The target is an MbtH-like domain-containing protein from Streptomyces: MKCSARLTNSFAGEWELYVVTDGTSLDWPEHSFERTAPVPTLQERADALALLGYSVADEVAWEWQEIPSGVMDRVELLASVNVQPMGGAA

The starting nanobody, numbered sequentially along its chain: EVQLVESGGGQVETGGSLRLSCQASGSFNRIFKMAWFRQRPGKEREFVATIKAKSGSTTYGSSVKGRFTISRDNAKSTVYLQMNSLKPEDTAVYYCYALLAIEYSWGQGTQVTVSS

This is the structural model for those sequences.
């Protein structure tokens, strides 16, 4: 099963993480860091993913892109990484 | 990929109401959240409202809170912006935005004009 995590501060500016699975977006696990700054560290992202039942896949780095929303008071970003279920979760 | 089509814009007097719609073509099932942004004349684009697909949780920009309501209809793959108590400063092009699994999309915008 191939899953990927997304990290974004888009729209309202708060950092959120969600895991894209094969199901609909109603099934995707999500986590809010409840802050606009600073960007979650690698450890904070890993901890959030573990709470959701996932871990970062082998030796891949997060890939970042900028969202061209046009707002001037923050940089809006979307990052992604491959993840896998922990502990035999399907 | 998703395409977004905004509609419902127009001219209305101060104190009036309008309802904007944003219909997504393609799979609405793969949208994490949607939002409305607006660009007022001579100003930068600004956040208006957002709604999460899963929870239905909403967040509003401070200038519209209490007057605007974002909602969605999953069966119609559509997000709405109900705008009440409109003011001349709400005059803008309103854009619908969607954040999906691996991409984002913007609509072409719909003009709202609020006359004195």
């Amino acid at each position: 099963m191939k899953c990927s995590a997304r990290l974004t501060n888009s729209f309202a500016g708060e950092w959120e993480l969600y895991v894209v699975t094969d199901g609909t977006s109603l099934d995707w696990p999500e986590h809010s860091f409840e802050r606009t700054a600073p960007v979650p560290t690698l450890q904070e992202r890993a901890d959030a993913l573990a709470l959701l039942g996932y871990s970062v896949a082998d030796e891949v780095a997060w890939e970042w892109q900028e969202i061209p929303s046009g707002v001037m008071d923050r940089v809006e970003l979307l990052a992604s990484v491959n993840v896998q279920p922990m502990g035999g979760a399907a | 990929e998703v395409q977004l089509v905004e509609s419902g814009g127009g001219q209305v007097e101060t104190g009036g109401s309008l309802r904007l719609s944003c219909q997504a073509s393609g799979s609405f099932n793969r949208i994490f959240k949607m939002a409305w942004f607006r660009q007022r004349p001579g100003k930068e684009r600004e956040f208006v409202a957002t709604i999460k697909a899963k929870s239905g949780s909403t967040t509003y920009g401070s200038s519209v809170k209490g007057r605007f309501t974002i909602s969605r209809d999953n069966a119609k793959s559509t997000v709405y912006l109900q705008m009440n108590s409109l003011k001349p400063e709400d005059t803008a092009v309103y854009y619908c935005y969607a954040l999906l699994a691996i991409e984002y999309s913007w609509g072409q915008g719909t003009q709202v004009t609020v006359s004195s």

All structures and binding outcomes here were predicted by computer, not measured.

## Variant 1: position 54

The edit was K to E at position 54 in CDR2, where lysine touched target L26 and hydrogen-bonded to the W28 backbone. Predicted affinity held steady, so the starting nanobody remained the working design. Glutamate lost the bond but lay against target S25 and L26, suggesting that positive charge was dispensable here.

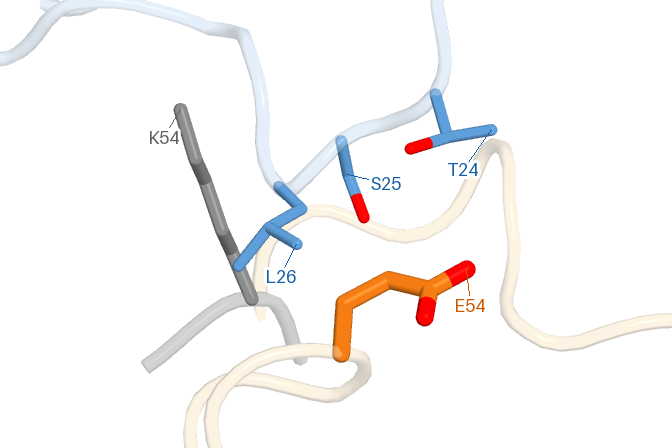
K to E at position 54 near target S25 and L26, with the old side chain gray, the new one orange and target residues blue. In every panel, a dashed line is a polar contact in that particular model; the discussion ignores those that don't recur across predictions.

## Variant 2: position 33

In CDR1, K to R at position 33 replaced a lysine that bonded to the target's S10 backbone, touched F11 and formed a salt bridge with E16. The variant ranked lower and was dropped. Arginine kept those contacts, but binder A35 and F37 lost touch with target F11, so its bulk may have disturbed packing in this setting.

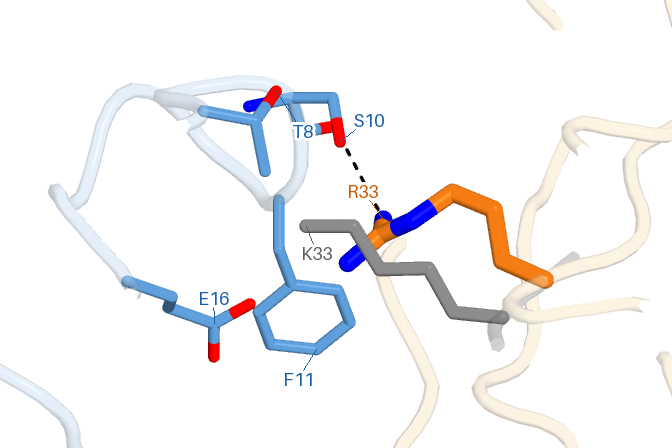
K to R at position 33, beside target S10, F11 and E16.

## Variant 3: CDR1 and CDR2

This variant combined F to S at position 32, K to R at 33, A to L at 35 and K to Y at 52. The old residues met target Y18, W28 and F11, and the lysines paired with E16 and E30. Predicted affinity decreased sharply. No reliable binding arrangement emerged, leaving the cause uncertain.

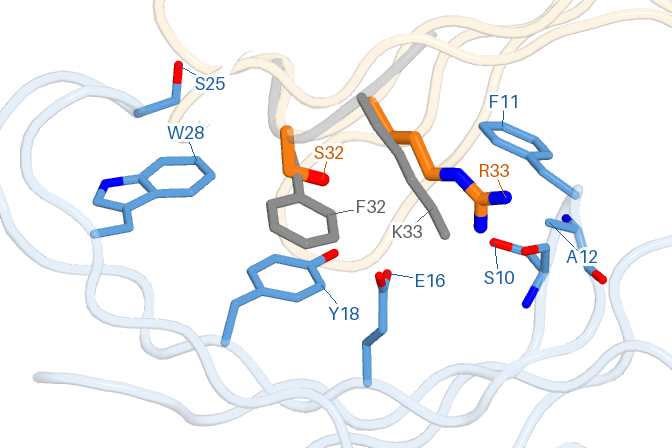
F to S at 32 and K to R at 33, laid onto the earlier pose near target F11, E16 and Y18.

## Variant 4: position 102

In CDR3, I to A at position 102 shortened a side chain resting against target R6. The edit was predicted to boost binding and entered the working design. Alanine still touched R6, while binder A101 gained a backbone hydrogen bond to target Y18. The smaller residue probably let the loop settle against the target's strands.

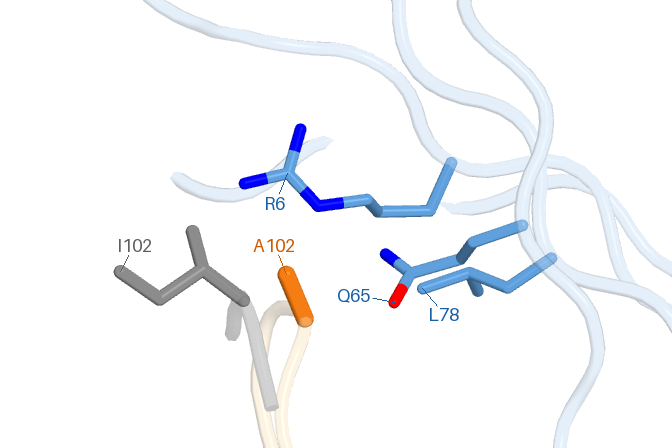
I to A at position 102, with target R6, Q65 and L78.

## Variant 5: CDR3

The edits were L to I at position 99, L to F at 100, A to Y at 101 and Y to Q at 104. The original residues touched target F11, V20, I67 and P68, with backbone bonds to R6 and Y18. The variant underperformed in silico. The bonds to Y18 disappeared, as did this loop's contacts with F11 and P68, suggesting a poorer fit.

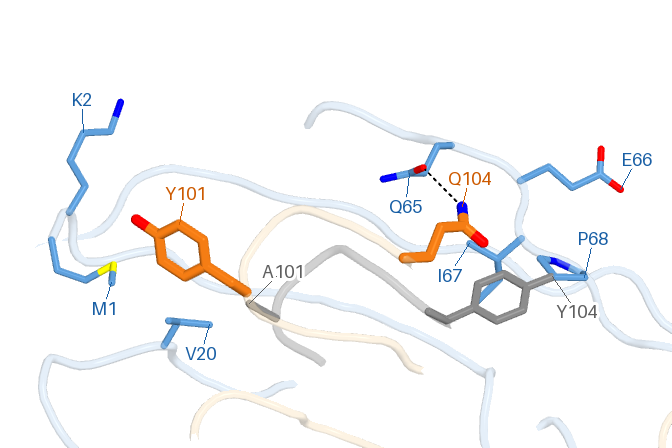
A to Y at 101 and Y to Q at 104, near target V20, I67 and P68.

## Variant 6: position 32

F to Y at position 32 added a hydroxyl to a ring lying against target Y18, W28 and E30. The variant ranked about level and was not kept. Tyrosine preserved the packing and hydrogen-bonded to target E16, perhaps only replacing bonds that E16 could make with water.

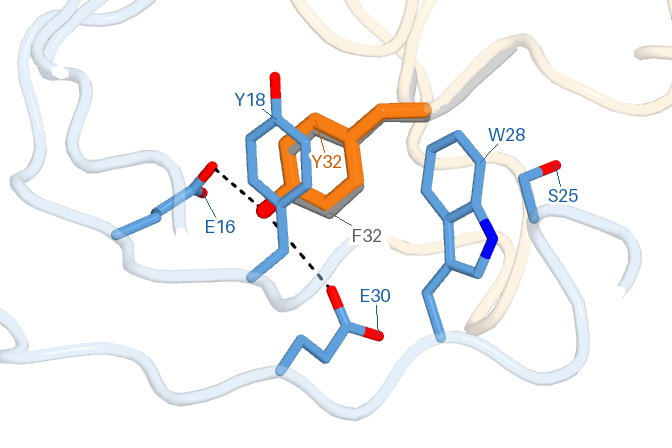
F to Y at position 32, among target E16, Y18, W28 and E30.

## Variant 7: position 53

A to V at position 53 enlarged a CDR2 residue that only grazed target S25 and L26. Predicted affinity barely moved, and alanine stayed. Valine was equally peripheral, which probably explains the indifference.

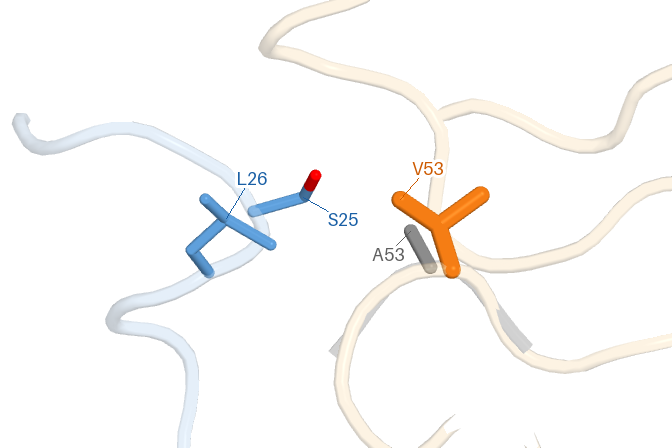
A to V at position 53, near target S25 and L26.

## Variant 8: positions 29, 32, 33 and 57

This variant made N to D at position 29, F to Y at 32, K to R at 33 and S to R at 57. N29 bonded to target S25, F32 lay against Y18 and W28, K33 engaged S10, F11 and E16, and S57 had no lasting contact.

The combination outperformed the working design in silico and replaced it. D29 kept the S25 bonds, Y32 bonded to target E16 as R33 gave up that salt bridge, and R57 reached F11. Framework F47 also gained a backbone bond to target G70. Neither Y32 nor R33 had helped alone, so the gain may have come from the other edits or from their interplay.

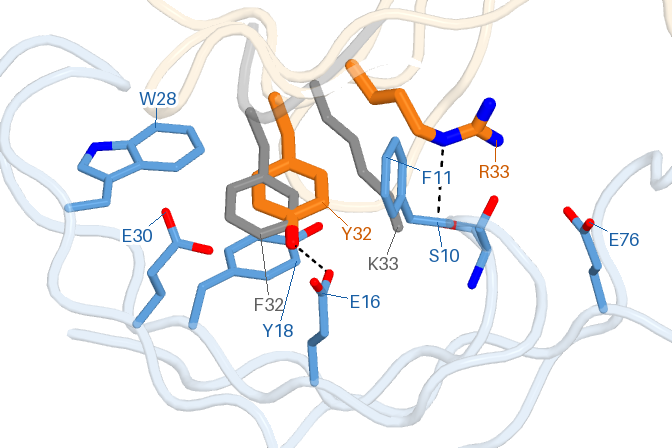
F to Y at 32 and K to R at 33, with target S10, F11, E16 and Y18.

## Variant 9: position 52

K to L at position 52 removed a CDR2 lysine that touched target F11 and formed salt bridges with E16 and E30. This was predicted to diminish binding greatly, so lysine stayed. Leucine kept only the F11 contact, and although binder R57 picked up E16, that did not compensate. These acidic residues apparently need a positive partner at position 52.

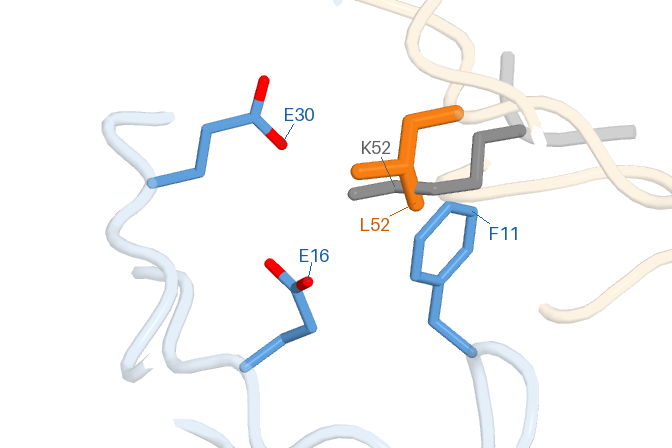
K to L at position 52, facing target F11, E16 and E30.

## Variant 10: positions 29, 31, 58 and 101

The edits were D to P at position 29, I to F at 31, T to G at 58 and A to Y at 101. D29 and I31 bonded to target S25, T58 skimmed F11, and A101 bonded to R6 and Y18. The variant ranked far lower. Proline, lacking a backbone NH, kept only part of the S25 bonding, and Y101 lost the Y18 bond. Either could have contributed.

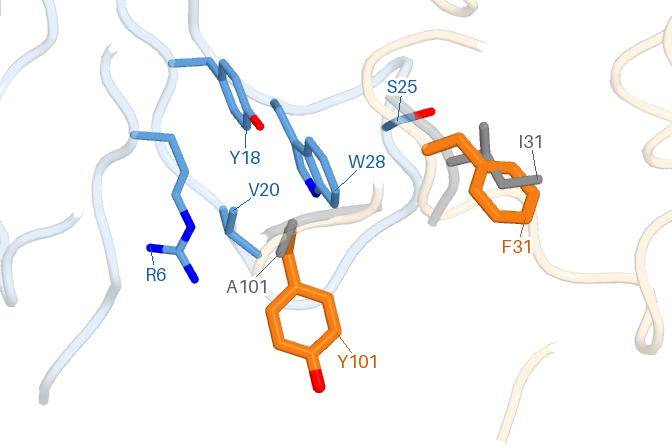
I to F at 31 and A to Y at 101, near target R6, Y18, S25 and W28.

## Variant 11: positions 33, 50, 57 and 97

Here R to F at position 33 came with T to N at 50, R to K at 57 and Y to K at 97. The first three touched target F11, R33 also bonded to S10, and Y97 met P68. Predicted affinity decreased steeply, despite new salt bridges to target E14 and E76. Losing the S10 bonds and binder F47's bond to target G70 may have outweighed them.

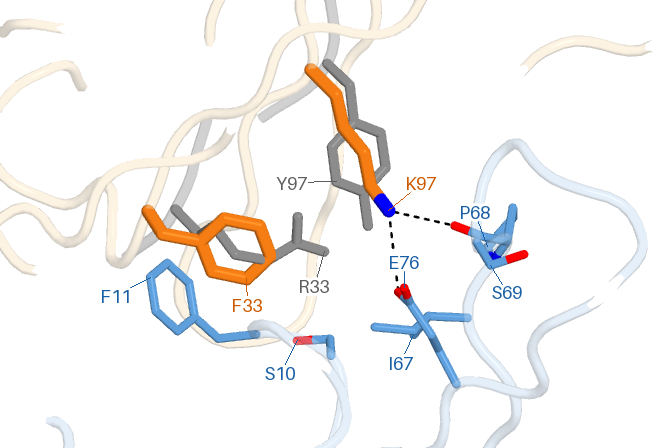
R to F at 33 and Y to K at 97, with target S10, F11, P68 and E76.

## Variant 12: positions 32, 54, 102 and 104

The edits were Y to V at position 32, K to L at 54, A to V at 102 and Y to I at 104. The tyrosines engaged target E16, Y18, I67 and P68, K54 bonded to W28, and A102 to Q65. The variant underperformed badly in silico. Its placement was too uncertain to read contacts from, though losing the aromatic rings was a plausible cost.

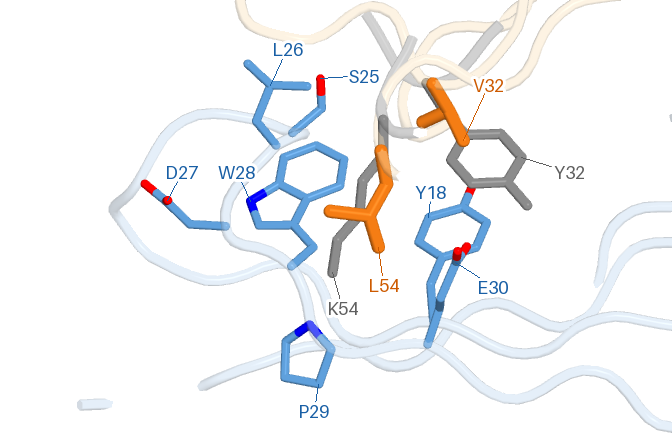
Y to V at 32 and K to L at 54, near target Y18, L26 and W28.

## Variant 13: positions 29, 57, 101 and 102

D to F at position 29 accompanied R to S at 57, A to G at 101 and A to I at 102. The old residues contacted target S25, F11, Y18 and R6, respectively. The set was predicted to diminish binding substantially. F29 preserved the S25 bonds, but S57 left F11 and G101 lost its backbone bonds. Flexible glycine beside the restored isoleucine may have unseated CDR3.

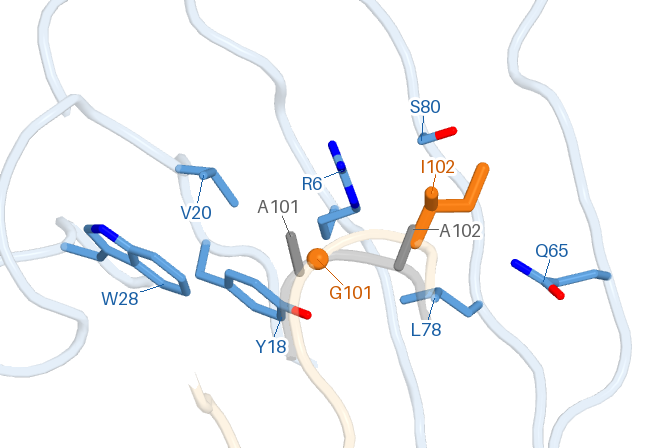
A to G at 101 and A to I at 102, with target R6, Y18, V20 and Q65.

## Variant 14: positions 29, 32, 57 and 59

This variant made D to T at position 29, Y to S at 32, R to V at 57 and T to L at 59. D29 held target S25, Y32 engaged E16 and Y18, and the other two touched F11. It ranked much lower. T29 and L59 kept their contacts, but S32 and V57 hardly reached the target, and binder K52 lost its bridge to E30. The shorter side chains probably left gaps.

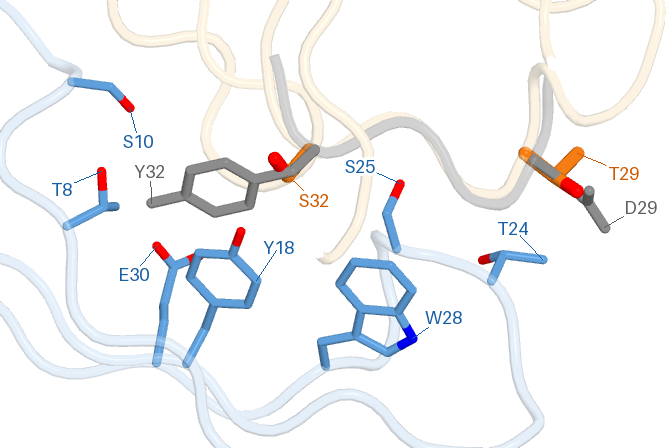
D to T at 29 and Y to S at 32, near target Y18, T24 and S25.

## Variant 15: positions 30, 57, 97 and 99

The edits were R to W at position 30, R to V at 57, Y to I at 97 and L to Q at 99. R30 bonded to the backbone of target T21, D22 and G23, while the others touched F11, P68 and L78, respectively. Predicted affinity decreased markedly. Q99 added bonds to target S10 and Y18, but W30 lost arginine's backbone bonds and V57 left F11, both plausible contributors.

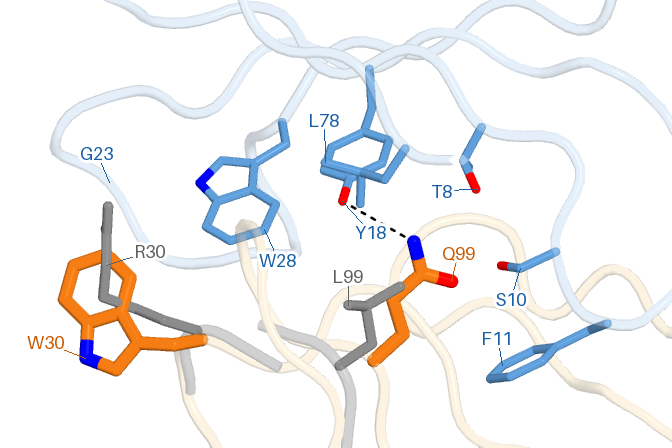
R to W at 30 and L to Q at 99, with target S10, Y18, G23 and W28.

## Variant 16: position 53

A to V at position 53 was tried on the current working design, where alanine still only brushed target S25 and L26. The ranking was essentially unchanged, and the edit was not kept. Valine again added no real contact.

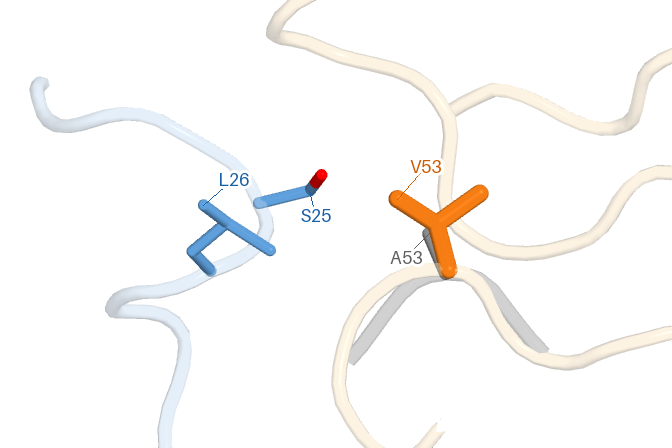
A to V at position 53, beside target S25 and L26.

## What this target wants

The best design was variant 8, which ranked higher than the start and had a confidently predicted interface. It carried D29, Y32, R33, R57 and A102: EVQLVESGGGQVETGGSLRLSCQASGSFDRIYRMAWFRQRPGKEREFVATIKAKSGRTTYGSSVKGRFTISRDNAKSTVYLQMNSLKPEDTAVYYCYALLAAEYSWGQGTQVTVSS

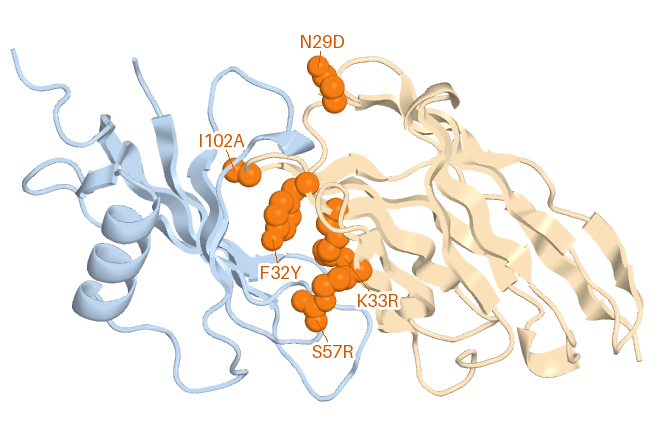
The final complex, target pale blue and binder pale orange, with changed side chains as orange spheres.

The predictions most clearly favor lysine at binder position 52, facing target E16 and E30, and a small residue at 102, letting CDR3 bond along the target's strands. Less directly, they favor alanine at 101, an aromatic ring at 32 against Y18, hydrogen-bond donors at 30 and 33 for the target's loops, and a long side chain at 57 reaching F11. Position 29 appears to work through its backbone, while 53 tolerated valine and 54 glutamate.

They argue against removing the charge at 52 and, on evidence from combined edits only, against proline at 29, small residues at 32, and glycine or tyrosine at 101. Setting also matters: arginine at 33 ranked lower alone, yet belonged to the best design.